# Side-chain substitutions in a minibinder against a tetratricopeptide repeat protein

The target is a Limnospira tetratricopeptide repeat protein, possibly a single domain of it: LNSIGGVYRQIGQPQEALTYFQQALSITREVSDRAGEATTLNSIGGVYRDIGQPQEALTYYQQALPIRREVSDRAGEATTLNNIGVVYSNIGQPQEALKYYQQALPI

The starting design is a 69-residue minibinder: MSDEEIEKKFEKIKKQAEEKFKSAKGNREIQIENMRKVLKQLRAIVKDPDIFMKFLFELVKIMNKYKNQ

Predicted complex (target, then binder):
């Protein structure tokens, strides 16, 4: 299970998780922890995906992606690309999903 | 390093961080500097992003405890 799943069960409510992740996001930005910022953005996207808000999920994933490229986090980049693809597949856009899955494959 | 060893190291980091956050209550600039140092320590021992986010979450809760005393 991923960290979103573990935090979700610990807190029990997605809105509480989002509140803490938003606070974490603010802190990572304030301390200039770019890798932590991208990880936090990806986690927020995951919560929005899980609660059925795909546009919000895409917004956060798409913020994480360029940061992961900036810090050369290839594994994280692949994870975020796959997450974006899953969202597009779930909302009935499989051709768009494929574009993101194909970017993740060589990683 | 085993998950148990990582947890023990984090408990020590968490205890030390709480003392620093408590001593710097009401001083946002020092609290942010303390958090920056703690996150650097944490990244040195935790490579798994899921574990990192779990620990970051706990540290944010502690920092907030002393934010506005």
């Amino acid at each position: 299970l991923n960290s979103i799943g573990g935090v979700y069960r610990q807190i029990g409510q997605p809105q509480e998780a989002l509140t803490y992740f938003q606070q974490a996001l603010s802190i990572t930005r304030e301390v200039s922890d770019r890798a932590g910022e991208a990880t936090t953005l990806n986690s927020i996207g995951g919560v929005y995906r899980d609660i059925g808000q795909p546009q919000e999920a895409l917004t956060y994933y798409q913020q994480a992606l360029p940061i992961r490229r900036e810090v050369s986090d290839r594994a994280g980049e692949a994870t975020t690309l796959n997450n974006i693809g899953v969202v597009y597949s779930n909302i009935g856009q499989p051709q768009e999903a494929l574009k993101y899955y194909q970017q993740a494959l060589p990683i | 390093m085993s998950d148990e060893e990582i947890e023990k190291k984090f408990e020590k980091i968490k205890k030390q961080a709480e003392e620093k956050f408590k001593s710097a209550k009401g001083n946002r600039e020092i609290q942010i500097e303390n958090m920056r140092k703690v996150l650097k320590q944490l990244r040195a021992i935790v490579k798994d992003p899921d574990i990192f986010m779990k620990f970051l979450f706990e540290l944010v809760k502690i920092m907030n405890k002393y934010k506005n005393q």

The site is largely helical. Binder helix 3 lies across target Tyr20, Phe21, Ala24, Ile27, Thr39 and Thr40, while helix 2 meets target Glu30, Val31 and Asp33. All structures and binding effects are computed, not measured. Each round alters the binder and is compared with the current lead, the best design so far.

## Round 1

The substitution p.Pro49Arg scores level with the starting design, which stays the current lead. Pro49, in helix 3, only grazes target Thr39. Arginine forms a salt bridge with target Asp73 but approaches the like charge of target Arg68, so attraction and repulsion may cancel.

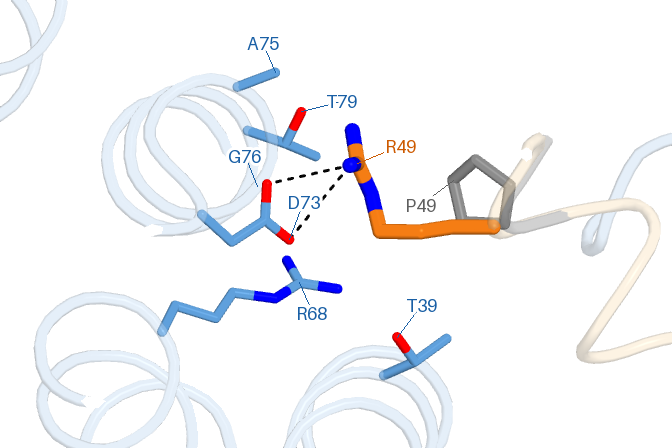
p.Pro49Arg near target Thr39, Arg68 and Asp73, with the old side chain gray, the new one orange and target residues blue. Here and below, any dashes link polar atoms that lie close in one sampled model; only those that persist from model to model count as bonds in the text.

## Round 2

The substitution p.Met53Arg is predicted to destabilize the complex severely and is dropped. Met53, in helix 3, packs against target Phe21, Thr39 and Thr40. The variant cannot be placed reliably, but burying a charge in this spot is probably costly.

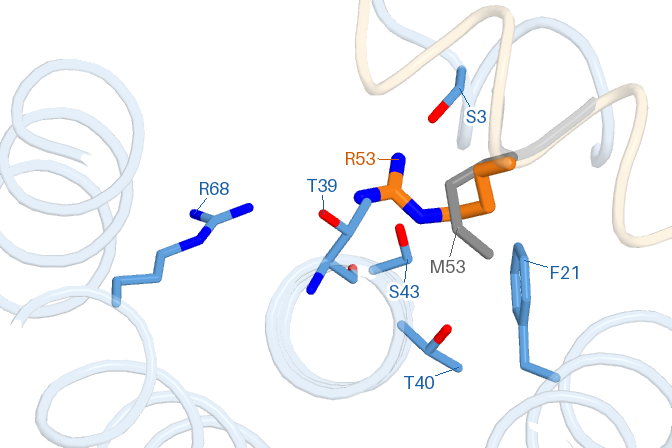
p.Met53Arg, laid onto the earlier design's pose, near target Phe21, Thr39 and Thr40.

## Round 3

Together, p.Arg36Tyr, p.Phe57Leu and p.Lys61Asn score below the current lead and are discarded. Originally, Arg36 rests on target Val31, Phe57 on target Val7, Ile11 and Tyr20, and Lys61 on that same tyrosine. Shorter side chains at 57 and 61 might uncover it, but the new binding geometry is uncertain and no substitution can be singled out.

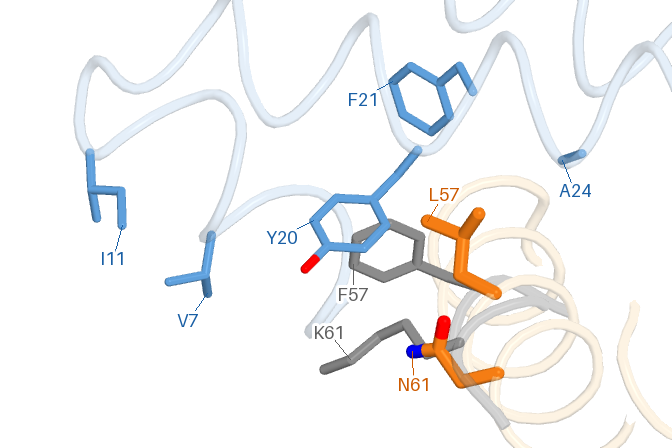
p.Phe57Leu and p.Lys61Asn near target Val7, Ile11 and Tyr20.

## Round 4

A variant carrying p.Ile32Val, p.Arg43Gln and p.Asp50Leu is expected to be a weaker binder and is not kept. In the current lead, Ile32 packs on target Glu30, Arg43 pairs with target Asp33, and Asp50 lies against target Asn2 and Ser3. Glutamine cannot preserve the salt bridge, although without a dependable pose the cause remains open.

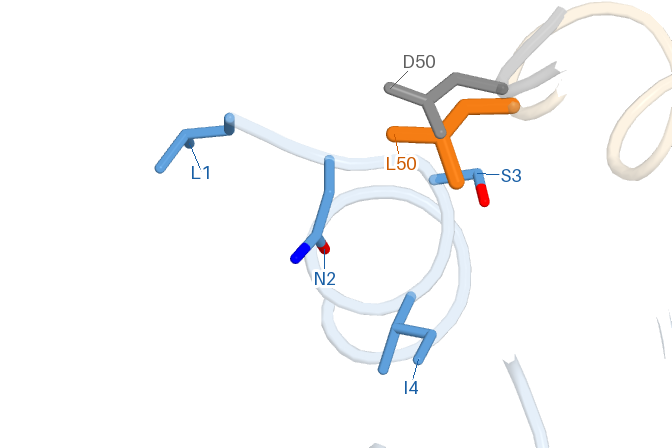
p.Asp50Leu, laid onto the earlier design's pose, near target Asn2 and Ser3.

## Round 5

The pair p.Arg28Glu and p.Asp50Asn is computed to be unfavorable and is set aside. Reversing the charge at 28, in helix 2, could turn a salt bridge with target Glu30 into repulsion. However, Asp50 loses its charge at the same time, and the variant's placement is too uncertain to separate the effects.

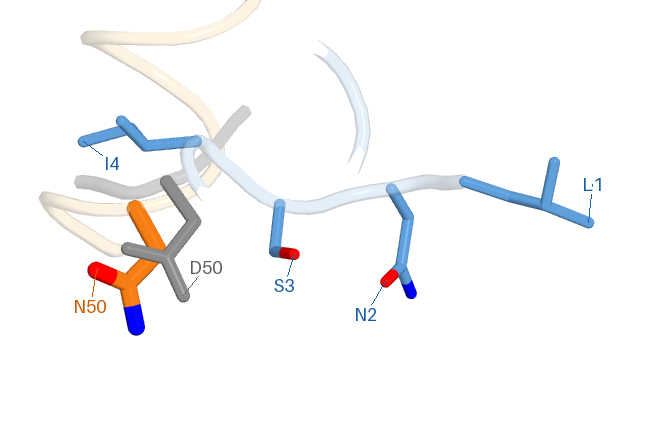
p.Asp50Asn near target Asn2 and Ser3.

## Round 6

Combining p.Leu39His, p.Phe52Asn and p.Met53Gln is predicted to weaken binding greatly, so the current lead stands. Leu39 brushes target Val31 and Asp33, Phe52 brushes target Asp33 and Gly36, and Met53 is closely packed. No trustworthy pose emerges, but making all three polar plausibly removes useful hydrophobic surface.

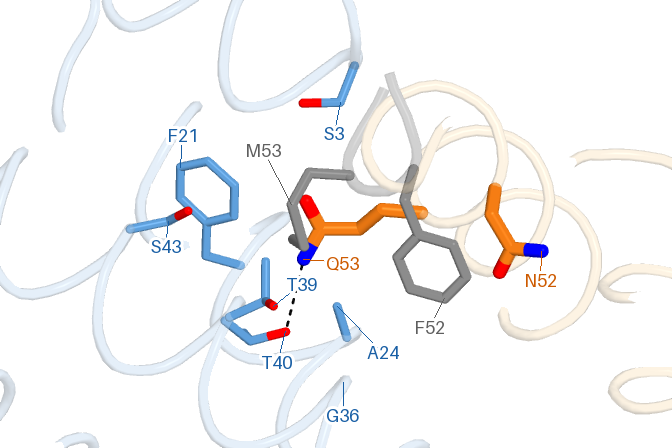
p.Met53Gln and p.Phe52Asn near target Phe21, Gly36, Thr39 and Thr40.

## Round 7

With p.Leu56His, p.Phe57Met and p.Asn64His, the design scores far below the current lead and is abandoned. These helix 3 positions originally supply packing on target Ala24, packing around target Tyr20, and a hydrogen bond to target Gln23, respectively. Polar histidine may suit the alanine surface poorly, though the new contacts cannot be established.

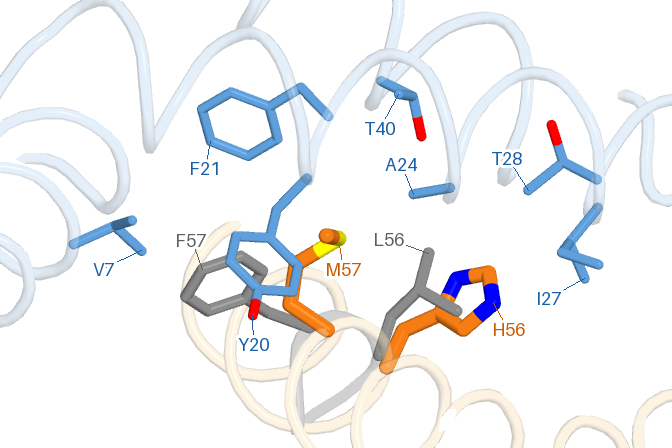
p.Phe57Met and p.Leu56His, laid onto the earlier design's pose, near target Tyr20, Phe21 and Ala24.

## Round 8

The substitution p.Pro49Asp is predicted to stabilize the complex and gives a new current lead. Where proline made glancing contact, aspartate packs on target Thr39 and forms a salt bridge with target Arg68. Binder Phe52 also settles against target Gly36 and Thr39. Since arginine at 49 brought no gain, complementing the charge of Arg68 is a likely explanation.

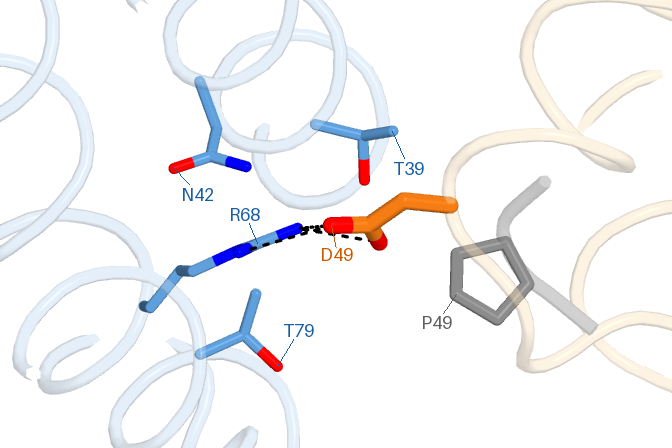
p.Pro49Asp near target Thr39, Asn42 and Arg68.

## Round 9

Together, p.Phe52Tyr, p.Phe57Val and p.Val60Ile are predicted to strengthen binding greatly, and all are carried forward. Tyr52 keeps target Thr39, gives up Gly36 and hydrogen-bonds to Asp33. Val57 reaches target Ile11, Tyr20 and Phe21, whereas phenylalanine in the preceding lead met only Tyr20. Ile60 extends the contact with target Ile27 to Gln23 and Ala24. Helix 3 may now sit more snugly, but the credit belongs to the set.

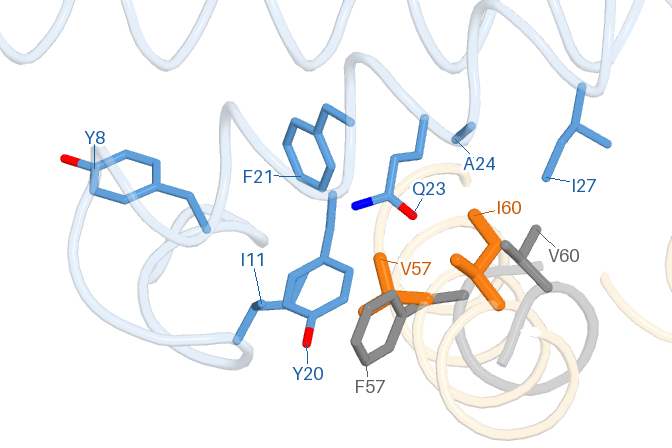
p.Val60Ile and p.Phe57Val near target Ile11, Tyr20, Phe21, Ala24 and Ile27.

## Round 10

The substitution p.Leu39Phe is computed to be unfavorable, and leucine stays. From helix 2, Leu39 lightly touches target Ile27, Thr28, Val31 and Asp33, while phenylalanine packs on Ile27. The contacts do not explain the loss, though the rigid ring may be awkward to accommodate.

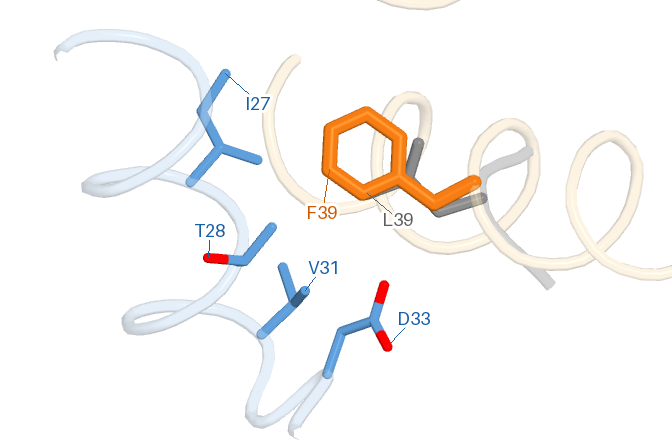
p.Leu39Phe near target Ile27, Thr28, Val31 and Asp33.

## Round 11

The reversions p.Asp49Pro, p.Val57Phe and p.Ile60Val are predicted to destabilize the complex severely and are not adopted. Proline forfeits the salt bridge to target Arg68, and Val60 retains only target Ala24, while Phe57 meets the same residues as valine did. Binder Arg43 trades its hydrogen bond to target Thr39 for a salt bridge with Asp33, and binder Tyr52 leaves that threonine. Tyr52 alone appears insufficient to sustain the earlier gains.

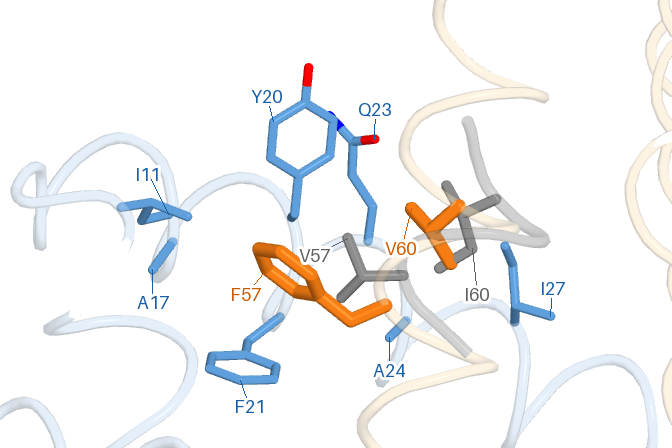
p.Val57Phe and p.Ile60Val near target Ile11, Tyr20, Phe21 and Ala24.

## Round 12

The substitution p.Arg28Tyr is computed to be roughly neutral, so arginine remains. The salt bridge with target Glu30 gives way to a hydrogen bond and packing against the same glutamate. A positive charge therefore seems dispensable here if another favorable contact replaces it.

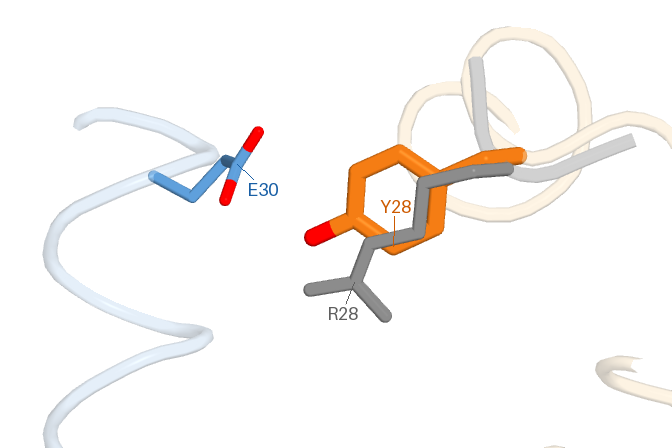
p.Arg28Tyr beside target Glu30.

## Round 13

A design with p.Leu39Phe and p.Ile60Thr is expected to be a weaker binder and is discarded. Phe39 packs on target Ile27, Val31 and Asp33, and binder residues 32, 35 and 36 gain contacts with Val31. The smaller Thr60 keeps target Ala24 and Ile27 but loses Gln23, as does binder Asn64. Because Phe39 already scores lower alone, the share due to threonine is unclear.

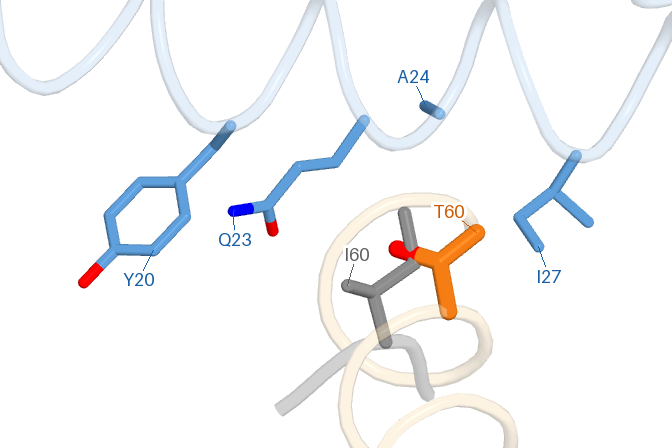
p.Ile60Thr near target Gln23, Ala24 and Ile27.

## Round 14

The substitution p.Ile32Leu scores above the current lead and is retained. Isoleucine at this helix 2 position packs only on target Glu30, whereas leucine also covers target Ile27 and Val31. The two are isomers, so shape probably matters: branching farther from the backbone may help leucine reach the hydrophobic pair.

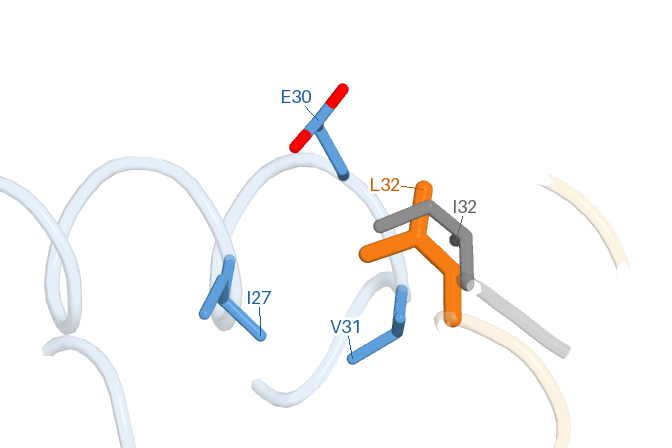
p.Ile32Leu near target Ile27, Glu30 and Val31.

## Round 15

Jointly, p.Leu32Arg and p.Met53Ser are predicted to weaken binding sharply, and neither is kept. Arg32 leaves target Ile27 and Val31 and forms a salt bridge with Glu30, while binder Arg28 loses its own. Ser53 still touches target Phe21 and hydrogen-bonds to Ser43, but no longer packs on Thr39 or Thr40. At both positions, polar contacts seem a poor exchange for packing, though the effects are not separated.

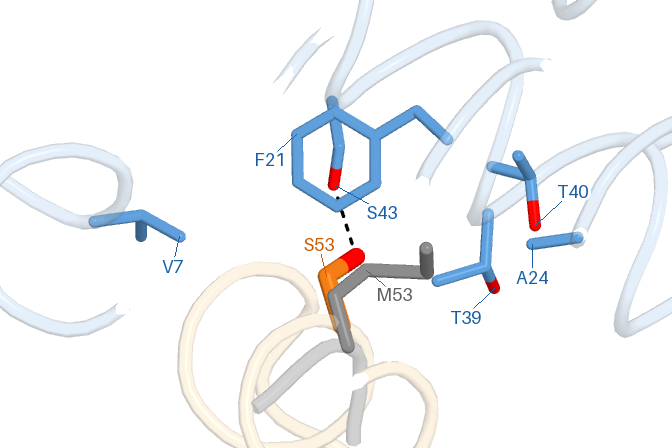
p.Met53Ser near target Phe21, Thr39, Thr40 and Ser43.

## Round 16

On its own, p.Met53Gln scores far below the current lead, so methionine stays. Glutamine preserves the packing on target Phe21, Thr39 and Thr40 and adds a hydrogen bond to Thr40. Nearby, binder Arg43 and Tyr52 lose contacts with Thr39, and binder Asp49 shifts its hydrogen bond from target Asn42 to Thr39, approaching the like charge of target Asp73. One hydrogen bond probably cannot repay the cost of burying an amide, consistent with the other polar replacements at 53.

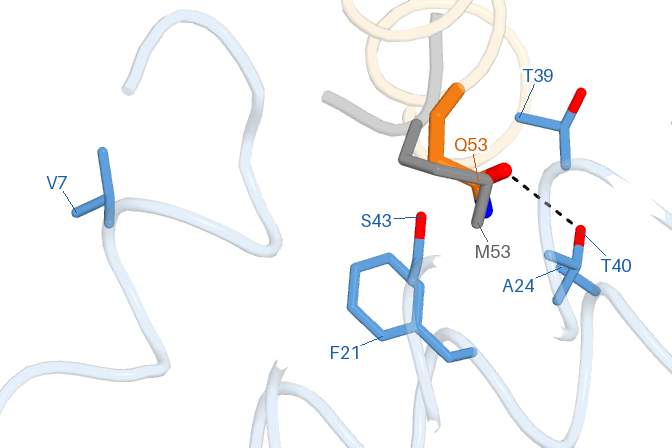
p.Met53Gln near target Phe21, Thr39 and Thr40.

## Round 17

The pair p.Lys47Ser and p.Leu56Phe is predicted to stabilize the complex and is carried forward. Position 47, in a loop, has no persistent target contact with either side chain. In helix 3, Leu56 packs only on target Ala24, while Phe56 spreads over Ala24, Ile27 and Thr28. The ring probably uses space left by the small alanine, although a contribution from Ser47 cannot be excluded.

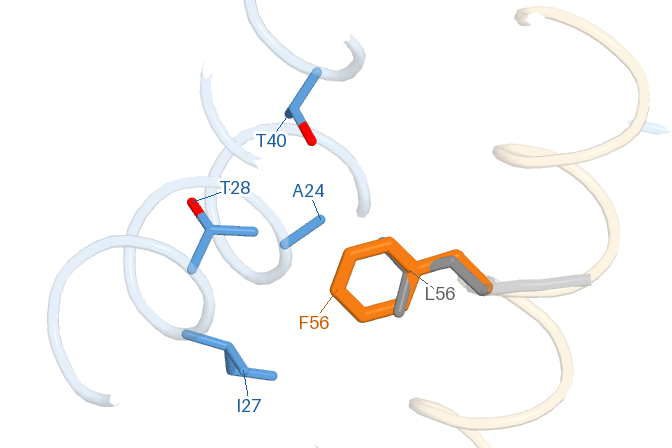
p.Leu56Phe near target Ala24, Ile27 and Thr28.

## The resulting design and the target's preferences

The best design overall comes from round 17 and has this sequence: MSDEEIEKKFEKIKKQAEEKFKSAKGNREIQLENMRKVLKQLRAIVSDDDIYMKFFVELIKIMNKYKNQ

It carries p.Ile32Leu, p.Lys47Ser, p.Pro49Asp, p.Phe52Tyr, p.Leu56Phe, p.Phe57Val and p.Val60Ile. It is expected to be a far stronger binder than the starting design, and its interface is modelled with confidence.

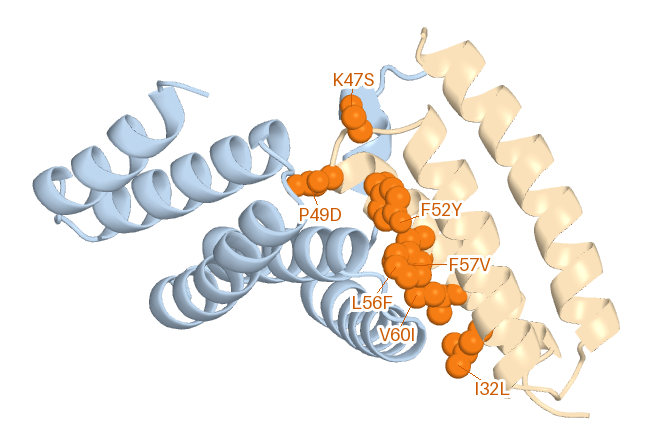
The whole final complex, with the target pale blue, the binder pale orange and side chains that differ from the start as orange spheres.

The predictions favor a hydrophobic face on binder helix 3, with Met53 against target Phe21, Thr39 and Thr40. Beside it, Phe56, Val57 and Ile60 cover the target surface from Tyr20 to Thr28, with Tyr52 on target Thr39, although these four are favored only as parts of combinations. From helix 2, Leu32 extends the packing to target Ile27 and Val31.

Around this core, the predictions favor aspartate at 49, facing target Arg68, and accept either arginine or tyrosine at 28, facing target Glu30. The best design also has hydrogen bonds from binder Arg43 to target Thr39 and from binder Asn64 to target Gln23, neither tested in isolation. The predictions argue most clearly against polar or charged side chains at 53, and also against phenylalanine at 39. Extra hydrogen bonds or salt bridges appear not to help when they cost hydrophobic packing.